Q: A lone tryptophan sits in a loop at the binding site of this target, a C-type lectin domain-containing protein from agamid lizards.
The target sequence is: MEDEEGYMALKIRPREQNILNPQNQNAECRLCPVNWLLHKNKCYWISKEKQTWHKSLEDCREKHTQMLVIQSPEEKSFMWEMISEGQKLPWLGLRTTSSGRKWSWIDGSPVNDTTLQSLGPPESNSCGMLKNNQITSQACAALAEWICETEALLL
The starting minibinder is: QKTPEEVVKKILDFLKKFGYDVEKTKDPQTYLLTKPDTGEKLKLVLARVDEKGGKVYFVLTLTDSDGNLFLKVRLDKDDNSVSVESFIFIFQ

Backbone model:
């Protein structure tokens, strides 16, 4: 982590500004913490360090956030575009259950068939990561970057 | 419509999510926030601004104890609009 102090400083950051016009009164400003990425109604933080899946999960929880649960193909592609230049293969909030027989998102969301195909059969101590715009399997003890997500502040 | 009170509530609820305790002061337009695990302190102030010609709007400012600005929001009562000038949150 080479520039953490530079973006953690007490700085005024440019941010997106939404002004409701008279015909559309439900437009909202969507805000994210400094150095988080805004996309639609979510904020994303991408680590510069590597950790095991479990330590990555705990880091997101310490930030009062959640490890990324991908909810659509469009979200997957957006995240891949954001991380592909850095050659990152980050952990997602996806693991095999304690029985080792089933893939599960950490929020309990169902794992769809397309994602199951890219993961392959569930194995003990296996976790999901984003690689080549696909959700793939890796041993949870491996070291990888990770992504935390939170809802954007809507004003 | 978005009232100043509703916008204050949204900002306070967001900060509570990130571990800030909120204390209302004797001034009903000022809120103090403390993050217990770091000791970080913030102050949210709601100010009414009266312009020439009778136009009224509200400004919310969120600052730290050194006066650094984290969020500034303008609320225009008559056209139900919200403008954000700056937004900086620092997590530890």
């Amino acid at each position: 982590m080479e520039d953490e102090e530079g973006y953690m400083a007490l700085k005024i950051r440019p941010r997106e500004q939404n002004i409701l016009n008279p015909q559309n009164q439900n437009a909202e400003c969507r805000l994210c913490p400094v150095n988080w990425l805004l996309h639609k109604n979510k904020c994303y933080w991408i680590s510069k360090e590597k950790q095991t899946w479990h330590k990555s999960l705990e880091d997101c929880r310490e930030k009062h956030t959640q490890m990324l649960v991908i909810q659509s193909p469009e979200e997957k592609s957006f995240m891949w575009e954001m991380i592909s230049e850095g050659q990152k293969l980050p952990w997602l909030g996806l693991r095999t259950t304690s029985s080792g027989r089933k893939w599960s998102w950490i929020d309990g969301s169902p794992v769809n068939d397309t994602t199951l195909q890219s993961l392959g059969p569930p194995e003990s101590n296996s976790c999901g990561m984003l690689k080549n715009n696909q959700i793939t399997s890796q041993a949870c003890a491996a070291l990888a970057e990770w992504i935390c997500e939170t809802e954007a502040l809507l004003l | 419509q978005k009232t100043p009170e509703e916008v204050v509530k949204k900002i306070l609820d967001f900060l509570k999510k990130f571990g800030y305790d909120v204390e209302k002061t004797k001034d009903p337009q000022t809120y103090l926030l403390t993050k217990p695990d770091t000791g970080e302190k913030l102050k949210l102030v709601l100010a009414r601004v009266d312009e020439k010609g009778g136009k009224v709007y509200f400004v919310l400012t969120l600052t730290d104890s050194d006066g650094n600005l984290f969020l500034k929001v303008r609320l225009d009562k008559d056209d139900n609009s919200v403008s954000v000038e700056s937004f900086i949150f620092i997590f530890q």
How do the two meet?

A: The binder uses its first helix, its sixth strand and the loops at either end of its chain. All structures and outcomes here are computed predictions, not measurements. Every edit is to the binder, and each variant is made from and compared with the best design so far.

Q: Is predicted binding better or worse with p.Glu85Asp and p.Ile88Val? Glu85, in the sixth strand, has no lasting contact, while Ile88, in the tail loop, rests against target Lys11 and Val34.

A: Most likely neither, so the starting design stays. The pose shifts, with Asp85 grazing target Leu10 and Lys11, and Val88 grazing target Ile12. Neither original side chain seems essential.

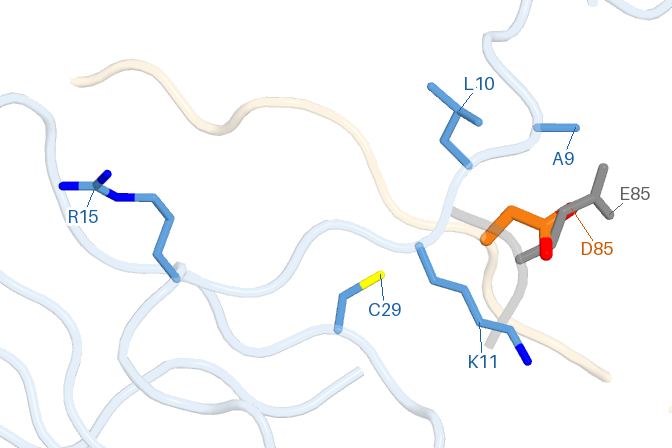
The p.Glu85Asp edit near target Leu10, Lys11 and Arg15, with the old side chain gray, the new one orange and target residues blue. In every panel, a dashed line is a polar contact in that particular model; a bond that most other predictions lack is treated as absent in the text.

Q: In the first helix, Lys10 brushes target Leu153 to Leu155, and Phe14 lies against target Leu153. Is p.Lys10Met with p.Phe14Pro expected to keep, gain or lose binding?

A: It is likely to lose a great deal, and is dropped. No reliable pose emerges. Proline lacks a backbone NH and probably disrupts the helix, though the methionine may contribute.

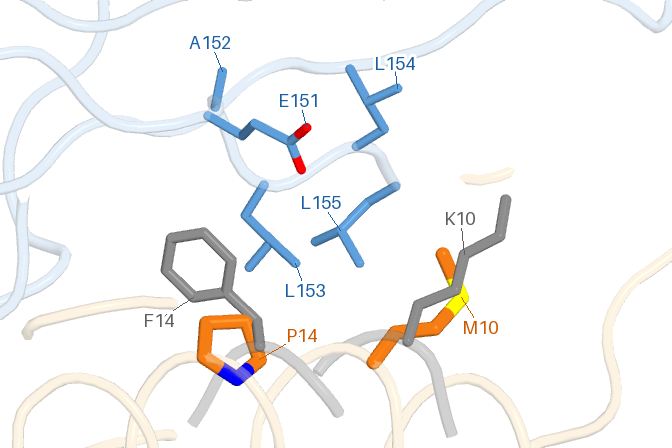
The p.Lys10Met and p.Phe14Pro edits with target Glu151 to Leu155.

Q: Phe91, in the tail, sits against target Pro33 and the tryptophan, Trp36. Predict the effect of p.Phe91Leu on complex formation.

A: It is predicted to be about unaffected, and the edit is not kept. Leu91 reaches only target Pro33, the pose moves, and binder Phe89 loses its backbone hydrogen bond to target Val34. The aromatic contact with the tryptophan appears dispensable.

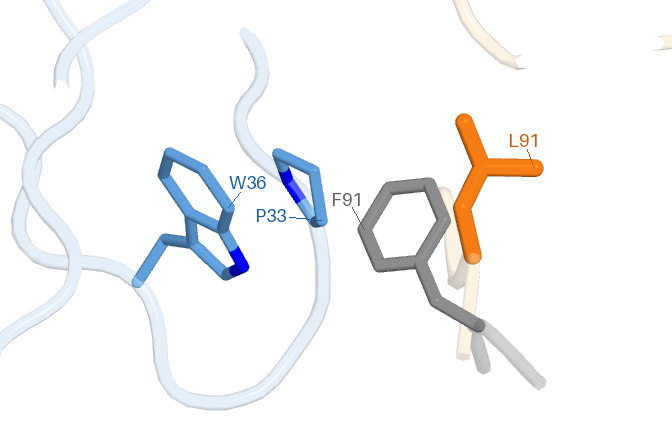
The p.Phe91Leu edit beside target Pro33 and Trp36.

Q: What is the net effect of p.Ser81Leu with p.Ile88Gln? Ser81, in the sixth strand, skims target Ile19, and Ile88 meets target Lys11 and Val34.

A: No net effect is predicted, so the starting design remains. In a shifted pose, Leu81 only skims target Cys29 and Leu155, while Gln88 still meets target Val34. Position 88 apparently need not be hydrophobic.

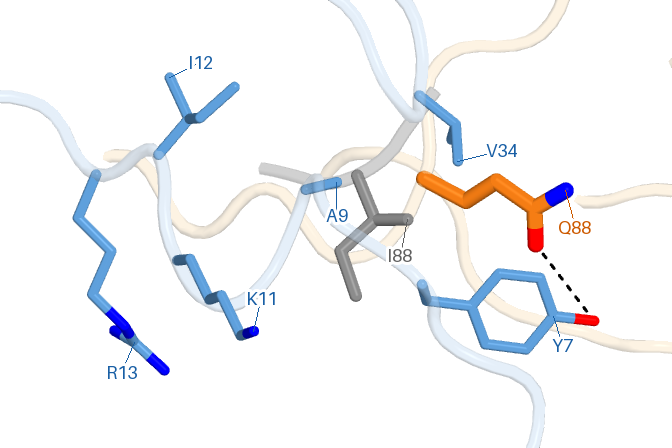
The p.Ile88Gln edit near target Lys11, Ile12 and Val34.

Q: Is the target predicted to be bound less tightly when p.Ile88Gln comes with p.Gly19Thr? Gly19, just past the first helix, lightly touches target His64.

A: No, it is predicted to be bound about equally tightly, and neither edit stays. Thr19 settles against target His64 and Gln88 against target Tyr7 and Val34. The pose shifts and binder Phe89 loses its backbone bond to target Val34, perhaps offsetting any gain.

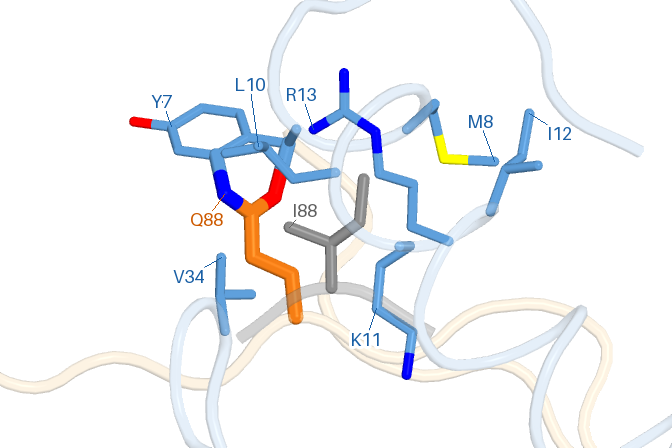
The p.Ile88Gln edit near target Tyr7, Lys11 and Val34.

Q: Is predicted binding better or worse with p.Phe14Tyr, p.Phe18His and p.Ile88Gly? The helix phenylalanines contact target Leu153 and Thr65 respectively, and Ile88 contacts target Lys11 and Val34.

A: Better, most likely, and all three carry forward. Tyr14 lies along target Glu151, Ala152 and Leu153, hydrogen bonding to the Glu151 backbone. His18 meets target His64 and hydrogen bonds to target Thr150, while Gly88 just grazes target Val34. In the shifted pose, binder Lys17 gains a salt bridge to target Glu151, and binder Phe89 reaches target Leu153. Rings with polar groups plausibly suit this partly polar surface, though no single edit can be credited.

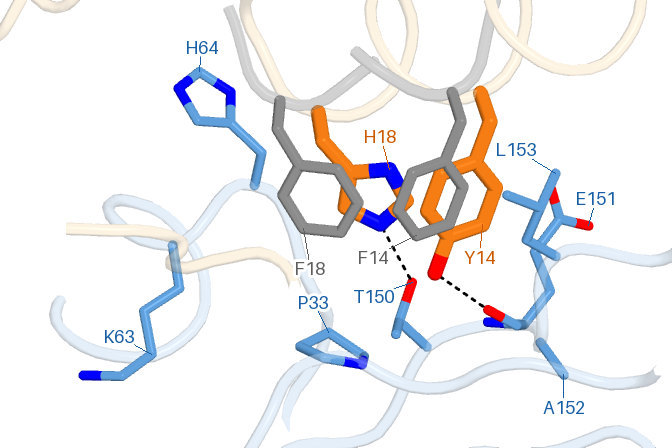
The p.Phe14Tyr and p.Phe18His edits beside target His64 and Thr150 to Leu153.

Q: Lys10 now brushes target Glu28 and Leu153 to Leu155, and Ser86, in the sixth strand, brushes target Ile12 and Leu31. Is p.Lys10Arg with p.Ser86Asp expected to keep, gain or lose binding?

A: It is likely to gain, and becomes the best design so far. Arg10 forms a salt bridge with target Glu28 and a hydrogen bond to the target Leu154 backbone. Asp86 rests on target Leu31 and pairs backbones with target Glu16, despite their like charges. The pose shifts, bringing binder Leu71, Glu85 and Ile90 against target Leu31, Gln17 and Val34 respectively. Arginine's branched tip and the backbone pairing may both help.

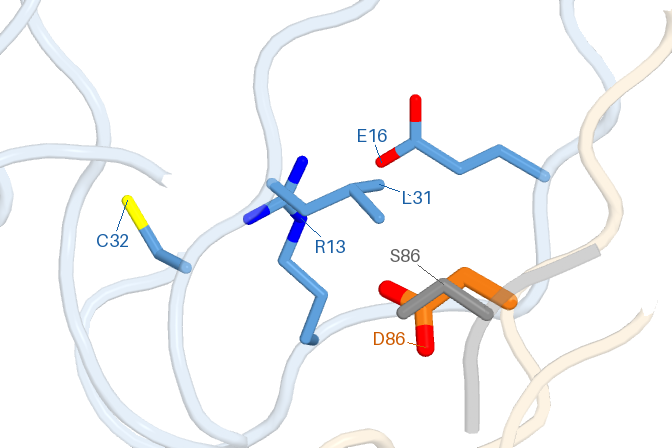
The p.Ser86Asp edit near target Arg13, Glu16 and Leu31.

Q: Predict complex formation with p.Lys2Val and p.Asn80Ile. Lys2, in the opening loop, lies against target Leu155 and hydrogen bonds to its backbone, while Asn80, in the sixth strand, contacts target Pro22.

A: It is predicted to be disfavoured, so both are dropped. Val2 has no lasting contact, and Ile80 only skims target Ala27 and Cys29. As the pose moves, binder Phe91 reaches target Lys63, but binder Arg10 loses its hydrogen bond, and binder Leu71 and Glu85 lose their new contacts. That wider loosening may explain the loss.

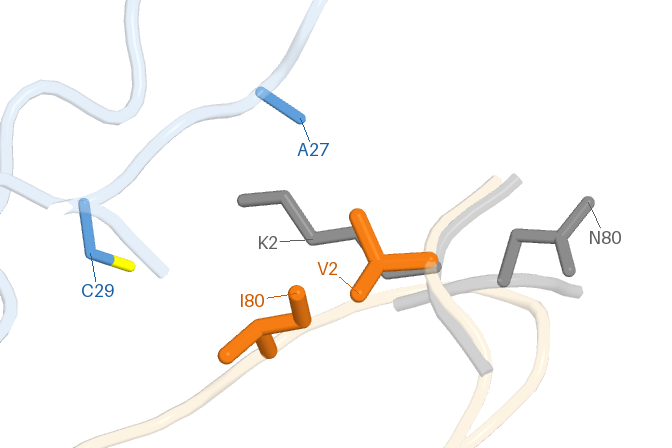
The p.Asn80Ile and p.Lys2Val edits with target Ala27 and Cys29, the old binder laid onto the new pose.

Q: What is the net effect of p.Ile90Asn? This tail isoleucine leans on target Val34.

A: A net gain in predicted binding, and the edit is kept. Asn90 makes no lasting contact, binder Phe89 picks up target Cys32, and binder Lys2 loses its hydrogen bond to target Leu155. These contacts do not readily explain the gain.

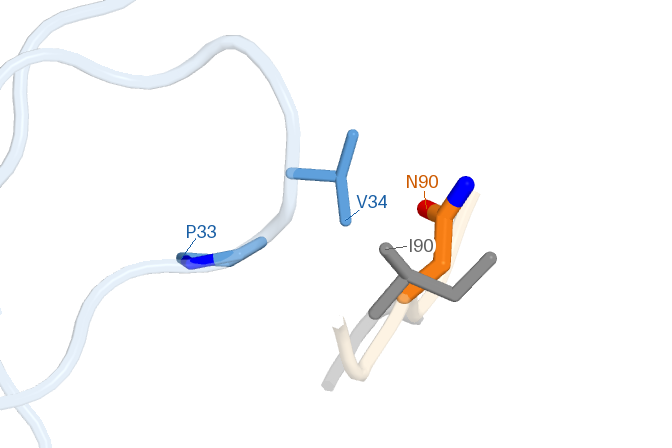
The p.Ile90Asn edit near target Pro33 and Val34.

Q: Is the target predicted to be bound less tightly after p.Leu42Lys and p.Val82Leu? Leu42, in the third strand, has no lasting contact, and Val82, in the sixth, pairs backbones with target Leu20.

A: No, it is predicted to be bound more tightly, and both carry forward. Lys42 stays off the target, and binder Phe89 lets go of target Cys32. Leu82 keeps the backbone bond and adds side-chain contact with target Leu20. That hydrophobic fit is a plausible cause, although it is not tested alone.

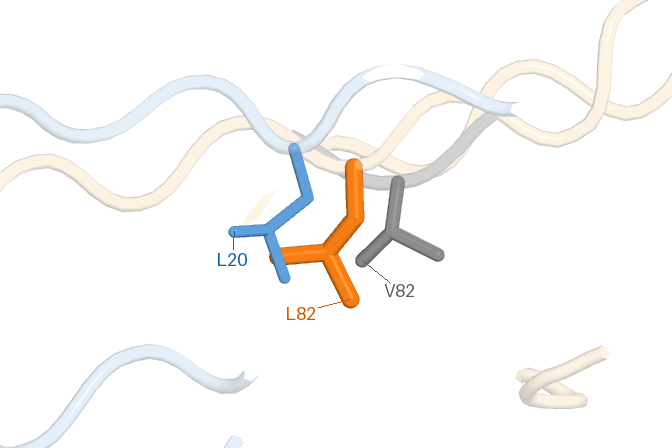
The p.Val82Leu edit beside target Leu20.

Q: Phe91 now touches target Pro33, Trp36 and Thr65. Is predicted binding better or worse with p.Phe91Leu in this setting?

A: Most likely neither, so Phe91 stays. Leu91 retains only target Pro33, again suggesting that the ring's extra reach adds little.

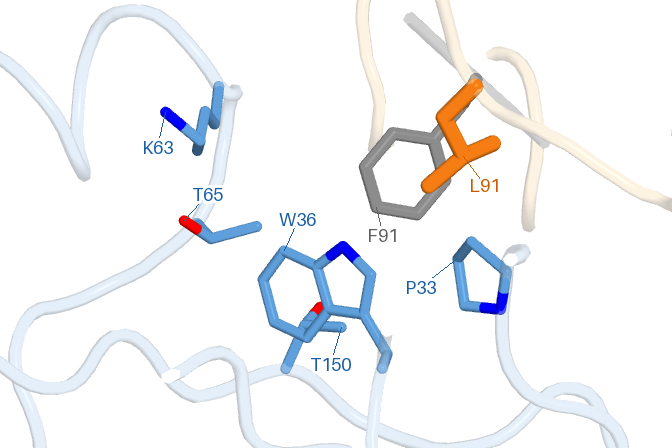
The p.Phe91Leu edit near target Pro33, Trp36 and Thr65.

Q: Is p.Ala47Met with p.Leu75Ile expected to keep, gain or lose binding? These residues, in the third and fifth strands, have no lasting target contact.

A: It is expected to lose binding, and is set aside. Neither new residue engages the target. Binder Lys2 gains a salt bridge to target Glu28, but binder Leu82 and Val84 lose their backbone bonds to target Leu20 and Asn18, and Val84 leaves target Leu155. Altered packing within the binder may displace its sixth strand.

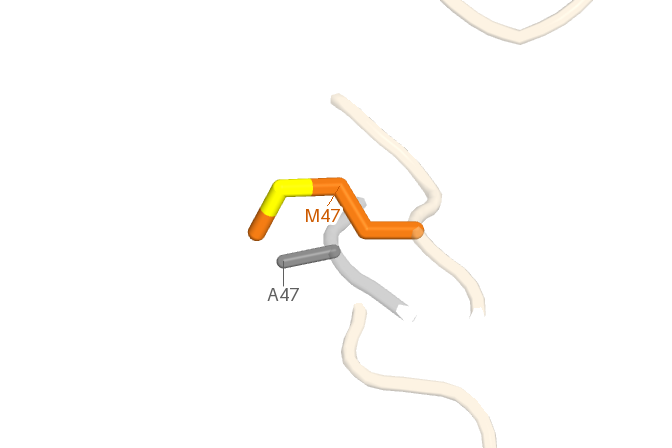
The p.Ala47Met edit, with no target residue close enough to draw.

Q: Predict complex formation with p.Asp50Glu and p.Asp79Thr. Asp50, in the third strand, is clear of the target, and Asp79, in the loop before the sixth, grazes target Pro22.

A: It is predicted to be disfavoured, and neither is kept. The new residues make no lasting contact, yet the same two backbone bonds vanish, along with binder Leu82's side-chain contact with target Leu20. The cost seems to come indirectly, through weaker strand pairing.

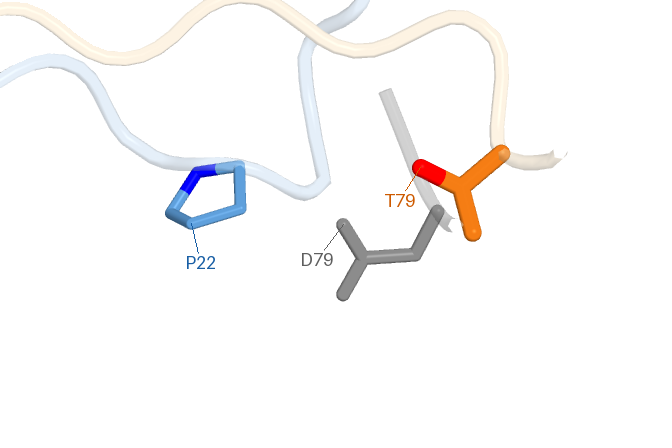
The p.Asp79Thr edit near target Pro22.

Q: What is the net effect of p.Leu82Tyr with p.Glu85Asn? Leu82 holds target Leu20 by backbone and side chain, and Glu85 lies against target Pro14 and Gln17.

A: A large net loss is predicted, so both are discarded. Tyr82 touches target Leu20 and Leu155 but lacks the backbone bond, and Asn85 keeps only target Gln17. The pose shifts, binder Val84 leaves target Leu31, and binder Asp86 loses a backbone bond to target Arg15. Tyrosine may be too bulky for close pairing, though the asparagine could share the blame.

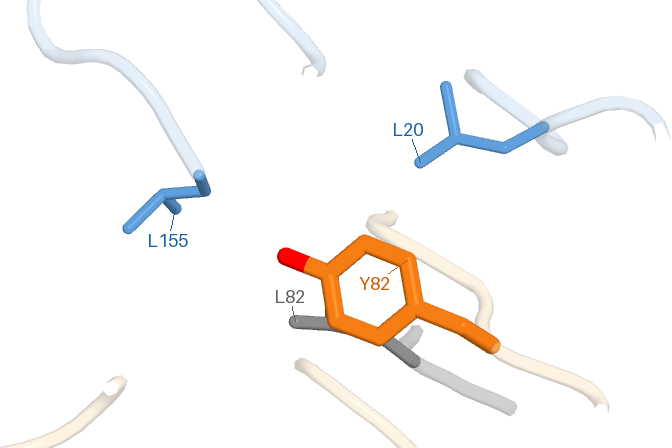
The p.Leu82Tyr edit beside target Leu20 and Leu155.

Q: Is the target predicted to be bound less tightly after p.Tyr14Phe and p.Ser81Glu? Tyr14 spans target Glu151 to Leu153 with its hydrogen bond, and Ser81 skims target Leu20 and Pro22.

A: Yes, it is predicted to be bound far less tightly, and both are dropped. Phe14 keeps only target Leu153, and Glu81 has no lasting contact. The shifted pose gives binder Leu82 and Phe87 new hydrophobic contacts, but Leu82 loses its backbone bond, and binder Lys17 and Leu71 lose their packing against target Glu151 and Leu31. The missing hydroxyl probably matters, although the new charge on the strand may too.

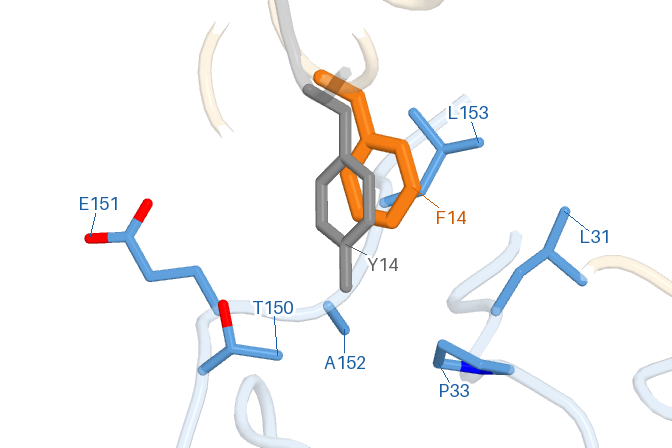
The p.Tyr14Phe edit beside target Glu151, Ala152 and Leu153.

Q: Is predicted binding better or worse with p.Arg74Lys, p.Asn80Gly and p.Phe91Leu? Arg74, in the fifth strand, has no lasting contact, Asn80 grazes target Pro22, and Phe91 touches target Pro33, Trp36 and Thr65.

A: Most likely neither, and none is kept. Lys74 stays clear, Gly80 still grazes target Pro22, and Leu91 holds only target Pro33. Binder Asp86 comes near the like charge of target Glu16. These peripheral side chains seem to contribute little.

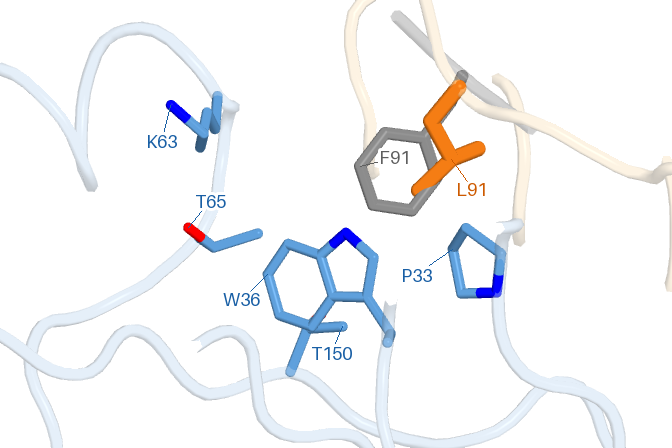
The p.Phe91Leu edit near target Pro33, Trp36 and Thr65.

Q: Which design is best overall?

A: The one carrying p.Lys10Arg, p.Phe14Tyr, p.Phe18His, p.Leu42Lys, p.Val82Leu, p.Ser86Asp, p.Ile88Gly and p.Ile90Asn. It is predicted to bind far better than the start, with a confidently modelled interface.
Its sequence is: QKTPEEVVKRILDYLKKHGYDVEKTKDPQTYLLTKPDTGEKKKLVLARVDEKGGKVYFVLTLTDSDGNLFLKVRLDKDDNSLSVEDFGFNFQ

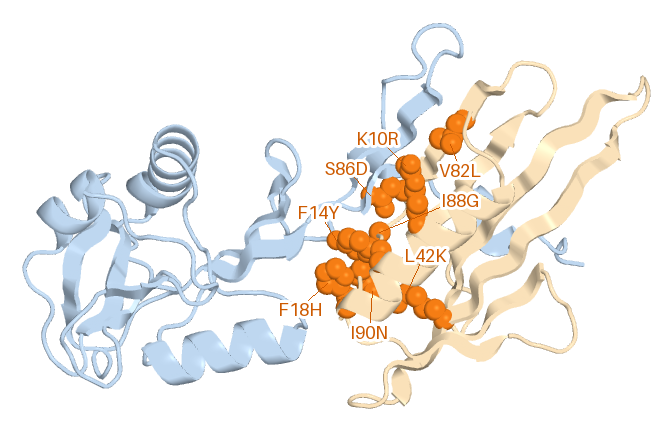
The whole final complex, with the target pale blue, the binder pale orange and side chains that differ from the start as orange spheres.

Q: What does this target want from a binder?

A: The predictions favour two anchors. One is an intact helix along the target's C-terminal stretch, with side chains that supply polar bonds. Binder Arg10 and Lys17 offer positive charges to target Glu28 and Glu151, Tyr14 and His18 offer hydrogen-bonding rings to the target Glu151 backbone and Thr150, and Ile11 covers target Leu155.

The other is a strand whose backbone pairs with the target's, through binder Leu82, Val84 and Asp86 to target Leu20, Asn18, Arg15 and Glu16. Medium-sized hydrophobic side chains suit binder positions 71, 82 and 84, against target Leu20 and Leu31, and the acid at 86 forms a salt bridge with target Arg15. In the tail, binder Phe87 and Phe89 add hydrophobic contact, while 88 tolerates small or polar residues, 90 favours asparagine over isoleucine, and 91 accepts leucine.

The predictions argue against proline in the helix, a bulky ring at 82 and removal of the Tyr14 hydroxyl, though each appears only alongside another edit. They also disfavour changes that loosen the strand pairing, even at positions that do not touch the target.